Designing a nanobody against a mycobacterial core-binding domain protein

The target is a core-binding (CB) domain-containing protein from Mycobacterium, possibly just one domain of it.

Target sequence: MSRISTIHITGPPTAFGAYSRAWVEQRPISGSTRAPYRRLLTEHILPTFAALSVSDISAEAVAIWHADTAPSTPVTRIHAYALLRSIMQDALDRNLIEFNPCARLRM

Starting nanobody: QVQLQESGGGLVQPGGSLRLSCAASGDVSSIRLVGWYRQSPGKQRELVATIFRSGGKLHVYSVKGRFTISRENAKNAWYLQMNSLKPEDTGVYYCHAYTSSGEHSWGQGTQVTVSS

Structure prediction before any mutation:
């Protein structure tokens, strides 16, 4: 796949909290899927990442967060990670970041 | 519930150091993570550093290498060691805790002023 030259988008940092909440609310998904996403985001992702700019979320931060998240409920941890990865992929697709910080973590 | 009290702010010259303290009381065993935030006049409160129950630490890029978050379990206290301070570090610094029951607690804030 040939790489298209991408115009670097410069502007004020995008806060992850606002970005991720908008992403969950705007996805073309069913209400039965959206409700668990809201819970995962609020309870497991936002306490760590809400105040960071999306561009400040490093692979190291994701690894530290993942190791500490939902230690007694592995299924919840897997779902929280998948949700974070999906949100960060959207940020990558919109050129807000240069790589997905969740892409290299093996589950 | 958890109550937080910050201390250690003050006036310092550029290049100087300060250590902020955050003392917790109440249901301290419920704390999953503690963070330091700062707020400059006219700006939103921003994260500076977080320490998880596991001991993992996260520092934002603007303070990496200069600030270190730490914990002293015996005193239910967390610290932010701030070295090589710059005028842009000026602001009110807040301690924040997030608990296993989903509750957020904030301290009252402590002023840090970096000025020549």
């Amino acid at each position: 796949m040939s790489r298209i030259s991408t115009i670097h988008i410069t502007g004020p940092p995008t806060a992850f909290g606002a970005y991720s909440r908008a992403w969950v609310e705007q996805r073309p998904i069913s209400g039965s899927t959206r409700a668990p996403y809201r819970r995962l985001l609020t309870e497991h992702i936002l306490p760590t990442f809400a105040a960071l700019s999306v561009s400040d979320i490093s692979a190291e931060a994701v690894a530290i967060w993942h190791a500490d998240t939902a230690p007694s409920t592995p299924v919840t941890r897997i779902h929280a990670y998948a949700l974070l990865r999906s949100i960060m992929q959207d940020a990558l697709d919109r050129n807000l970041i240069e790589f997905n910080p969740c892409a290299r973590l093996r589950m | 519930q958890v109550q937080l009290q910050e201390s250690g702010g003050g006036l310092v010259q550029p290049g100087g150091s300060l250590r902020l303290s955050c003392a917790a009381s109440g249901d301290v065993s419920s704390i999953r993570l503690v963070g330091w935030y700062r707020q400059s006049p006219g700006k939103q409160r921003e994260l500076v550093a977080t320490i998880f129950r596991s001991g993992g630490k996260l520092h934002v890029y603007s303070v990496k290498g200069r600030f270190t978050i730490s914990r002293e379990n015996a005193k239910n206290a967390w610290y932010l060691q701030m070295n090589s301070l710059k005028p842009e570090d000026t602001g009110v610094y807040y301690c924040h805790a997030y608990t296993s029951s989903g509750e957020h607690s904030w301290g009252q804030g402590t002023q840090v002023t970096v000025s020549s």

The site is largely helical, with the target's nonpolar Pro47, Ala51, Leu52, Ala61 and Ile64 alongside its polar Glu43, Thr48 and Asp68. Numbering is sequential along each chain and follows no antibody scheme. Every structure and binding outcome here is computed rather than measured.

Each candidate makes one change to the reference, the best nanobody so far, and is compared with it. The starting nanobody is the first reference.

1. Problem: What happens when we change Phe52 to Arg in the binder's CDR2 loop? Solution: Predicted affinity falls sharply. The phenyl ring rests against target Thr48, Ile64 and Asp68, whereas the arginine candidate has no reliable bound position. A possible attraction to the aspartate seems a poor substitute for ring packing.

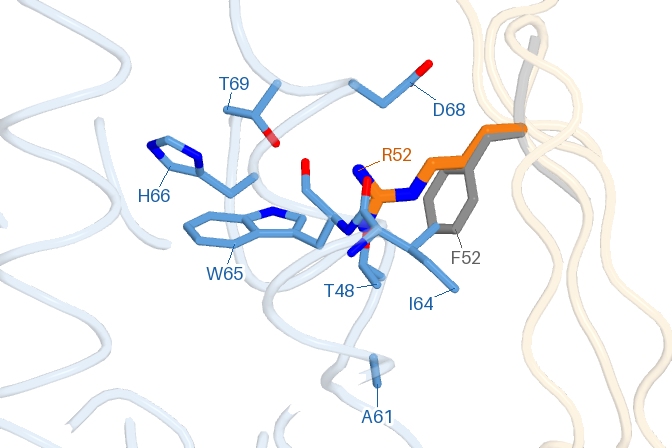
Phe52 to Arg, overlaid on the reference pose, with the old side chain gray, the new one orange, and target residues including Thr48, Ile64 and Asp68 blue. Dashes in these pictures mark polar contacts in a single prediction; a bond that most other predictions lack is treated as absent in the text.

2. Problem: How does Arg32 to Trp fare in CDR1? Solution: This is expected to be a much weaker binder. Arginine hydrogen-bonds to the backbone of target Glu43; with tryptophan, the docking becomes uncertain. A bulky, rigid ring may not fit where the flexible chain does.

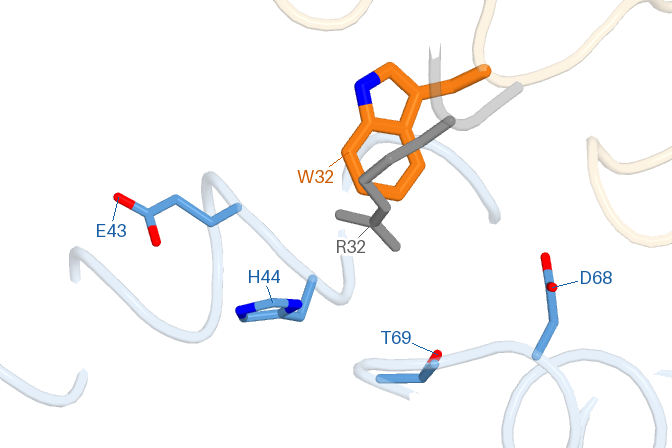
Arg32 to Trp beside target Glu43, His44, Asp68 and Thr69.

3. Problem: In CDR3, what follows from Tyr98 to Val? Solution: Predicted affinity falls steeply. Tyrosine both hydrogen-bonds to the backbone of target Glu43 and lies against target Pro47. Valine, short and without a side-chain donor, yields no dependable complex, perhaps because it cannot fill both roles.

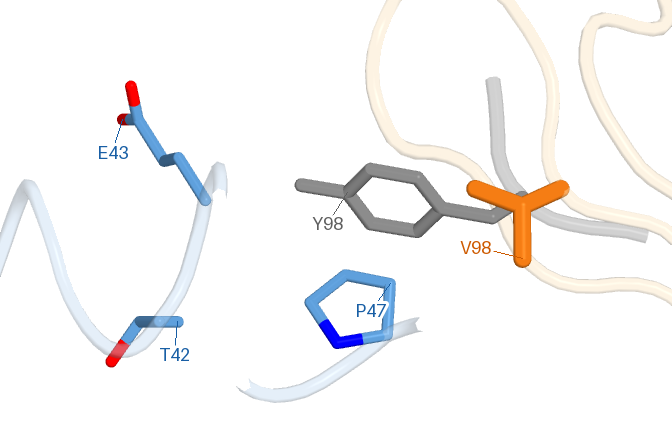
Tyr98 to Val beside target Thr42, Glu43 and Pro47.

4. Problem: What about an acid there, Tyr98 to Glu? Solution: A far weaker binder is expected, and its placement is unresolved. Glutamate offers neither the ring nor the hydroxyl donor, and its charge may repel target Glu43.

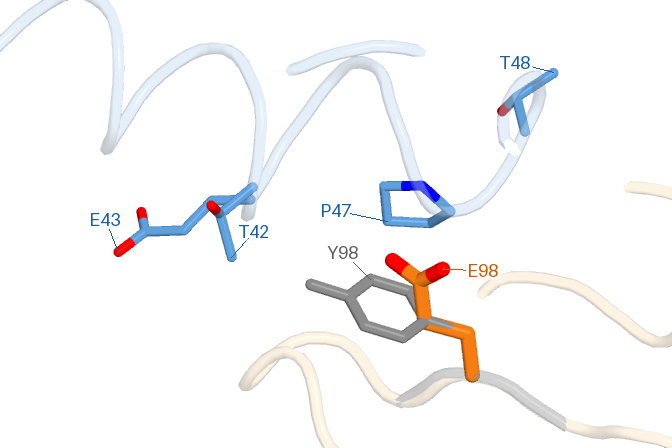
Tyr98 to Glu, overlaid on the reference pose, with target Glu43 and Pro47.

5. Problem: What does exchanging rings, Phe52 to His, do in CDR2? Solution: Predicted affinity falls a long way. The packing against target Thr48, Ile64 and Asp68 gives way to an uncertain arrangement. Histidine is smaller and more polar, suggesting that aromaticity alone is insufficient here.

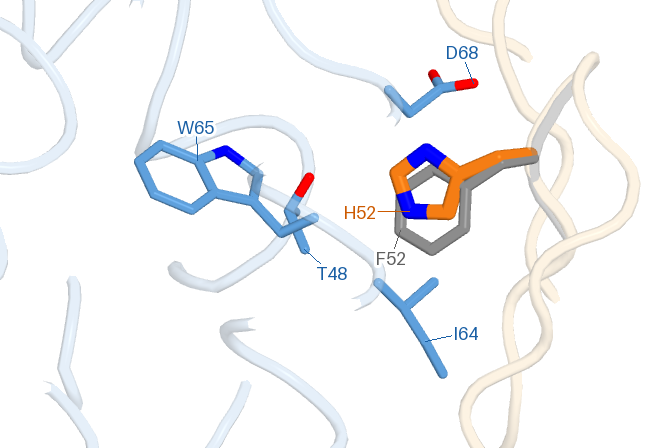
Phe52 to His, overlaid on the reference pose, with target Thr48, Ile64 and Asp68.

6. Problem: What is the effect of Leu33 to Asn in CDR1? Solution: The candidate is expected to be a much weaker binder. Leucine touches target Pro47, while asparagine leaves the binding geometry in doubt. Burying an amide against proline's hydrocarbon ring would probably cost hydrogen bonds to water without replacing them.

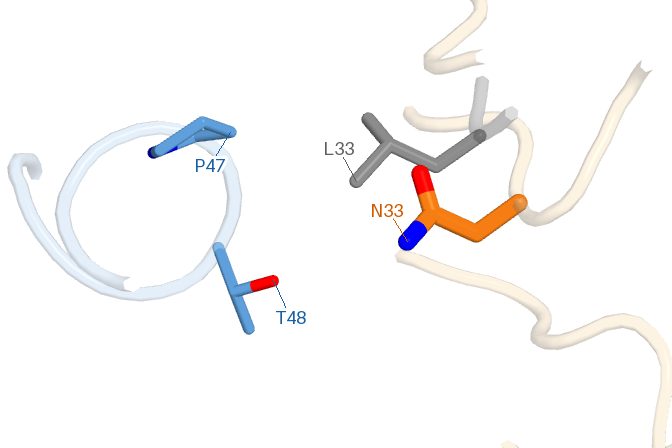
Leu33 to Asn beside target Pro47 and Thr48.

7. Problem: How does Tyr98 to Asp compare with the reference? Solution: There is a large fall in predicted affinity, and no trustworthy complex emerges. Aspartate likely cannot cover target Pro47 as tyrosine does, and its carboxylate cannot donate a hydrogen bond to the target backbone.

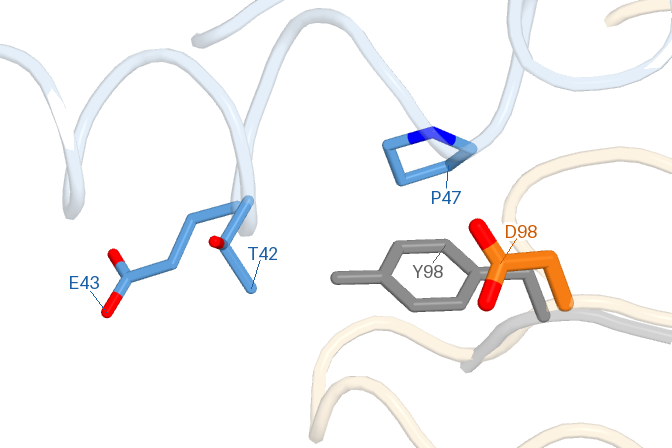
Tyr98 to Asp beside target Thr42, Glu43 and Pro47.

8. Problem: What if CDR2 takes on a side chain, Gly56 to Thr? Solution: Predicted affinity falls markedly. Glycine only grazes target Ile64, and the threonine candidate cannot be placed reliably, so the contacts do not explain the loss. Threonine's branch may crowd the loop or alter its shape.

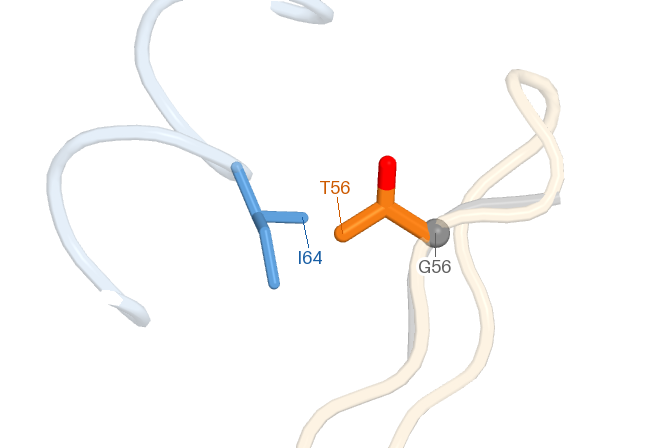
Gly56 to Thr, overlaid on the reference pose, with target Ile64.

9. Problem: What does a positive charge, Tyr98 to Arg, do near target Glu43? Solution: We expect a far weaker binder. Tyrosine's hydrogen bond and proline contact have no clear replacement, since the docking is unsettled. That bond goes to the glutamate's backbone, so matching its side-chain charge need not help.

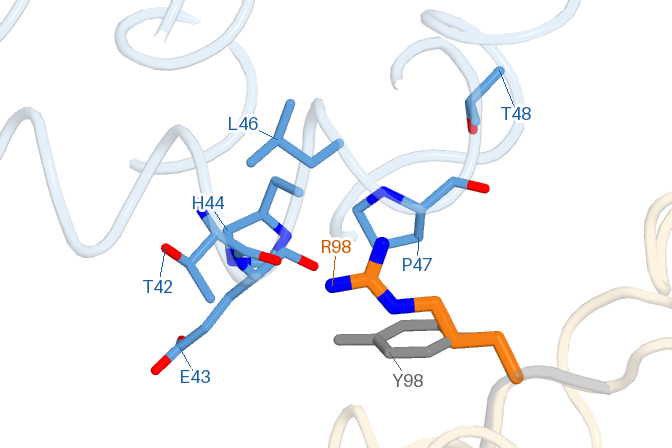
Tyr98 to Arg, overlaid on the reference pose, with target Glu43, His44 and Pro47.

10. Problem: And how does Tyr98 to Lys behave? Solution: Predicted affinity falls heavily, with no convincing bound arrangement. Lysine can donate hydrogen bonds, but its flexible chain probably cannot reproduce the flat surface that tyrosine presents to target Pro47.

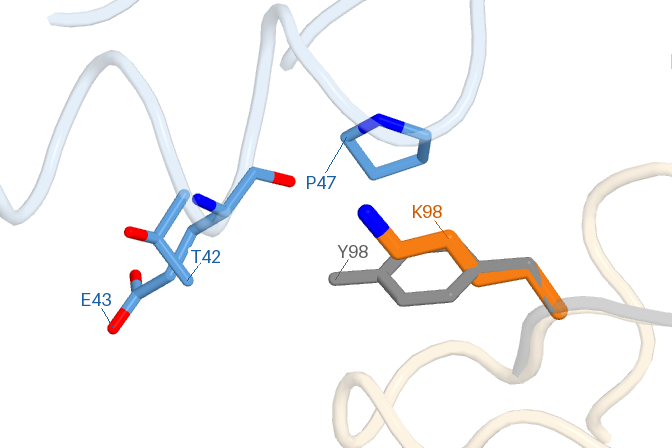
Tyr98 to Lys, overlaid on the reference pose, with target Thr42, Glu43 and Pro47.

11. Problem: What comes of Leu58 to His in CDR2? Solution: A much weaker binder is predicted. Leucine sits against target Ala61, whereas histidine leaves the complex poorly defined. A polar ring plausibly makes a poor partner for alanine's methyl group. The starting nanobody is still the reference.

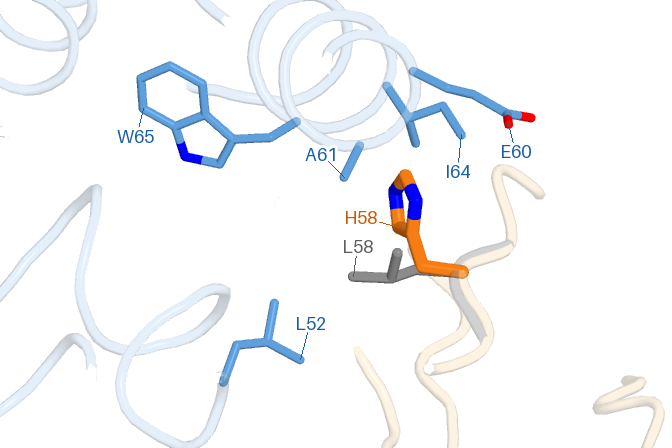
Leu58 to His, overlaid on the reference pose, with target Leu52, Ala61 and Ile64.

12. Problem: What about Leu58 to Ile? Solution: Predicted affinity rises. Isoleucine keeps the contact with target Ala61 and also reaches target Ile64. Moving the branch preserves size and nonpolar character, so the gain probably comes from shape. This candidate becomes the reference.

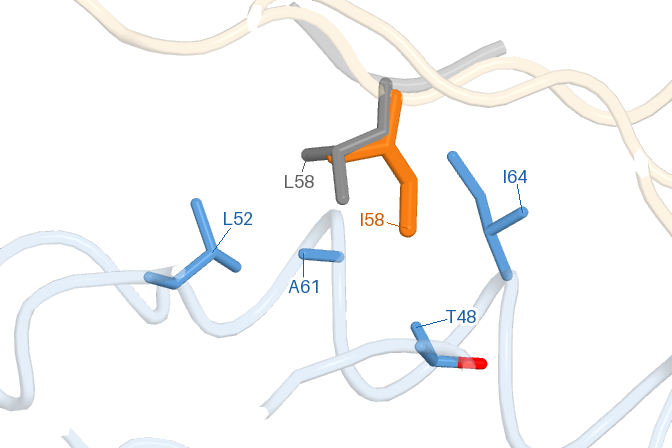
Leu58 to Ile beside target Thr48, Leu52, Ala61 and Ile64.

13. Problem: How does Leu33 to Phe fare in CDR1? Solution: It is expected to be a stronger binder. Like leucine, phenylalanine meets target Pro47, and an aromatic face may suit that ring better. Elsewhere, binder Arg32 gains a salt bridge to target Asp68, while target Asp56 gains packing from binder Val60 and a hydrogen bond from the backbone of binder Tyr61. Hydrogen bonds are lost from binder Arg32 and Tyr98 to the target's Glu43 backbone, and from binder Ser54 to target Asp68. With so much shifting, no single contact explains the gain. Phe33 joins Ile58 in the reference.

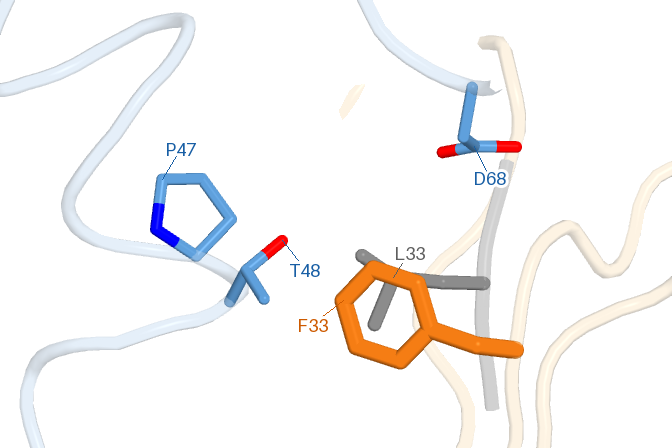
Leu33 to Phe beside target Pro47, Thr48 and Asp68.

14. Problem: What follows from Gly102 to Phe in CDR3? Solution: Predicted affinity rises. Glycine has no lasting contact with the target, but the ring lies against target Glu43 and His44. Binder Tyr98 now packs against target Glu43 and recovers the hydrogen bond to its backbone, and binder His104 meets target Pro47. These additions apparently outweigh losing the binder's Val60 packing and Tyr61 hydrogen bond at target Asp56. Phe102 is carried forward.

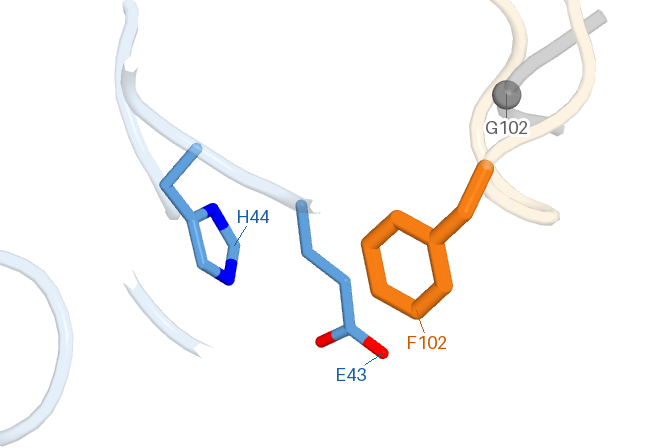
Gly102 to Phe beside target Glu43 and His44.

15. Problem: What does Phe52 to Leu do to this reference? Solution: The result is expected to be a far weaker binder. Phenylalanine here touches target Thr48, Ile64, Trp65 and Asp68; leucine retains only Ile64 and Asp68. The backbone of binder Ser54 gains a hydrogen bond to target Asp68, but binder Tyr98, Phe102 and His104 lose packing against target Glu43, His44 and Pro47, respectively. Together with the arginine and histidine results, this suggests a need for both breadth and nonpolar character. Phe52 stays.

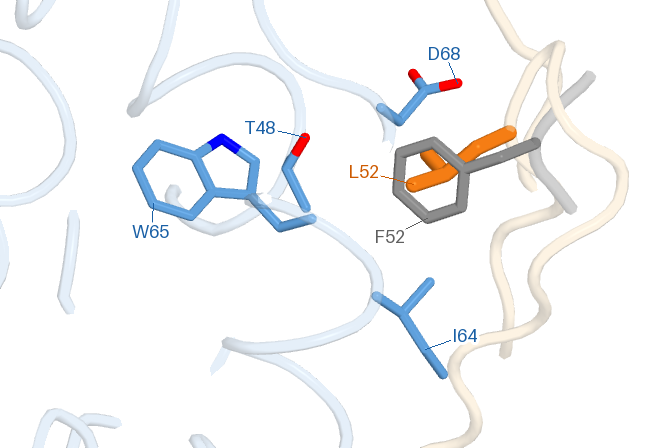
Phe52 to Leu beside target Thr48, Ile64, Trp65 and Asp68.

16. Problem: What is the effect of Arg32 to His in CDR1? Solution: Predicted affinity is about level. In this reference, arginine merely brushes target Glu43, His44, Asp68, Thr69 and Ala70, so there may be little to lose. Histidine hydrogen-bonds to the backbone of target Asp68, and binder Ile58 regains a contact with target Ile64 that is no longer steady in the reference. These bring no clear advantage, and Arg32 remains.

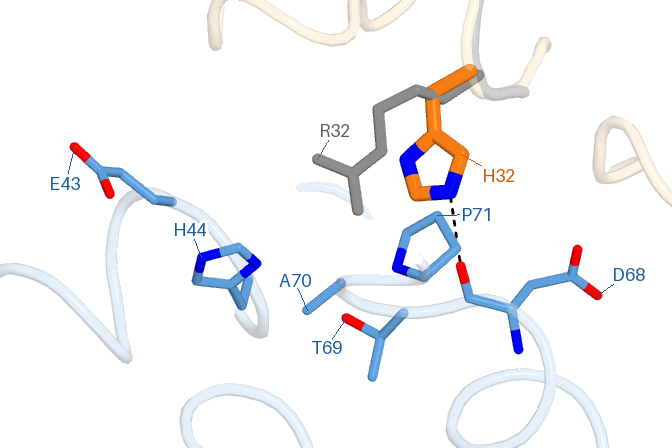
Arg32 to His beside target Glu43, His44, Asp68, Thr69 and Ala70.

17. Problem: How does Gly56 to Ser fare in CDR2? Solution: The candidate is expected to bind about equally well. Serine firms up glycine's glancing contact with target Ile64, and a hydrogen bond appears between the backbones of binder Leu47 and target Ala51. Unbranched serine may fit more easily than threonine, although the two are tested on different references. Gly56 is kept.

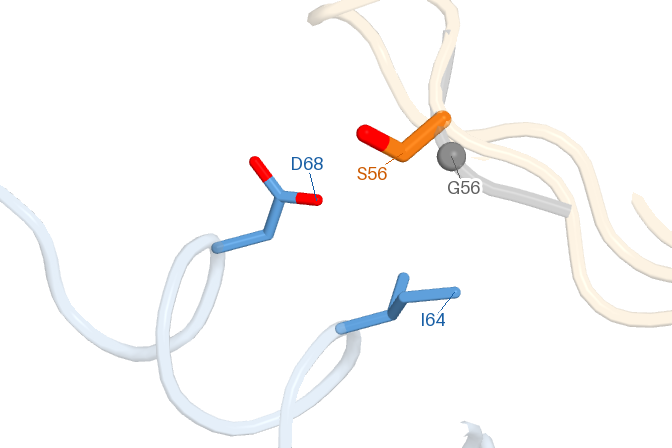
Gly56 to Ser beside target Ile64 and Asp68.

18. Problem: What happens with Tyr98 to Leu in CDR3? Solution: Predicted affinity falls sharply. Leucine still touches target Pro47 but loses both the packing against target Glu43 and the hydrogen bond to its backbone. Covering the proline therefore seems to be only part of tyrosine's job. The reference stands.

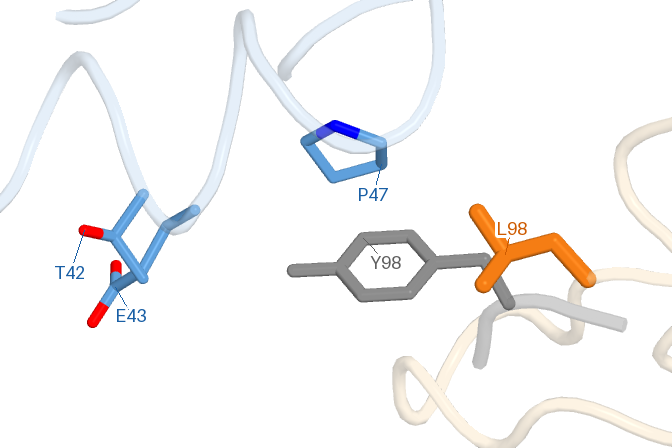
Tyr98 to Leu beside target Thr42, Glu43 and Pro47.

The best design is candidate 14, which combines Leu58 to Ile, Leu33 to Phe and Gly102 to Phe. It is expected to be a much stronger binder than the starting nanobody, and its interface is modelled with confidence.

Final nanobody: QVQLQESGGGLVQPGGSLRLSCAASGDVSSIRFVGWYRQSPGKQRELVATIFRSGGKIHVYSVKGRFTISRENAKNAWYLQMNSLKPEDTGVYYCHAYTSSFEHSWGQGTQVTVSS

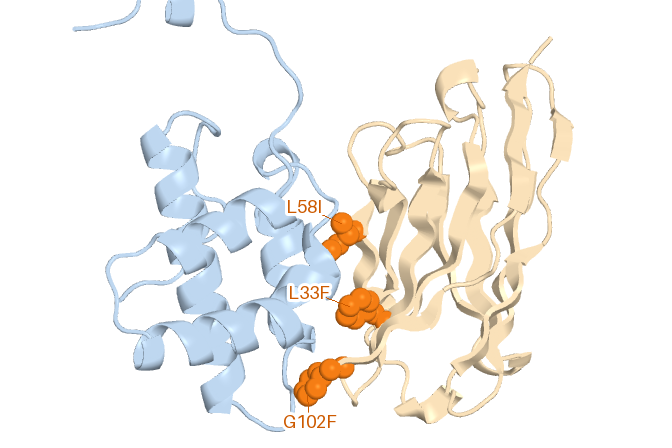
The final complex, with the target pale blue, the binder pale orange and the side chains that differ from the start as orange spheres.

What does this target want from a binder? The predictions favor well-fitted aromatic and nonpolar side chains. Binder position 52 calls for phenylalanine, spanning target Thr48, Ile64, Trp65 and Asp68. Position 98 calls for tyrosine, which combines packing against target Glu43 and Pro47 with a hydrogen bond to the target backbone. Phenylalanine is also favored at binder position 33, against target Pro47, and at 102, against target Glu43 and His44, as is isoleucine at 58, against target Ala61. Binder Tyr37, Leu47, Tyr61 and His104 complete the modelled interface at target Ala51, Leu52, Asp56 and Pro47, respectively, though no alternatives to them are tested.

The predictions argue against charged or smaller aliphatic replacements at binder positions 52 and 98, despite the target's nearby acids, and against the polar substitutes Asn33, His52 and His58. Binder positions 32 and 56 accept histidine and serine without clear gain in the improved design, while tryptophan at 32 and threonine at 56, tested only on the starting nanobody, are best avoided.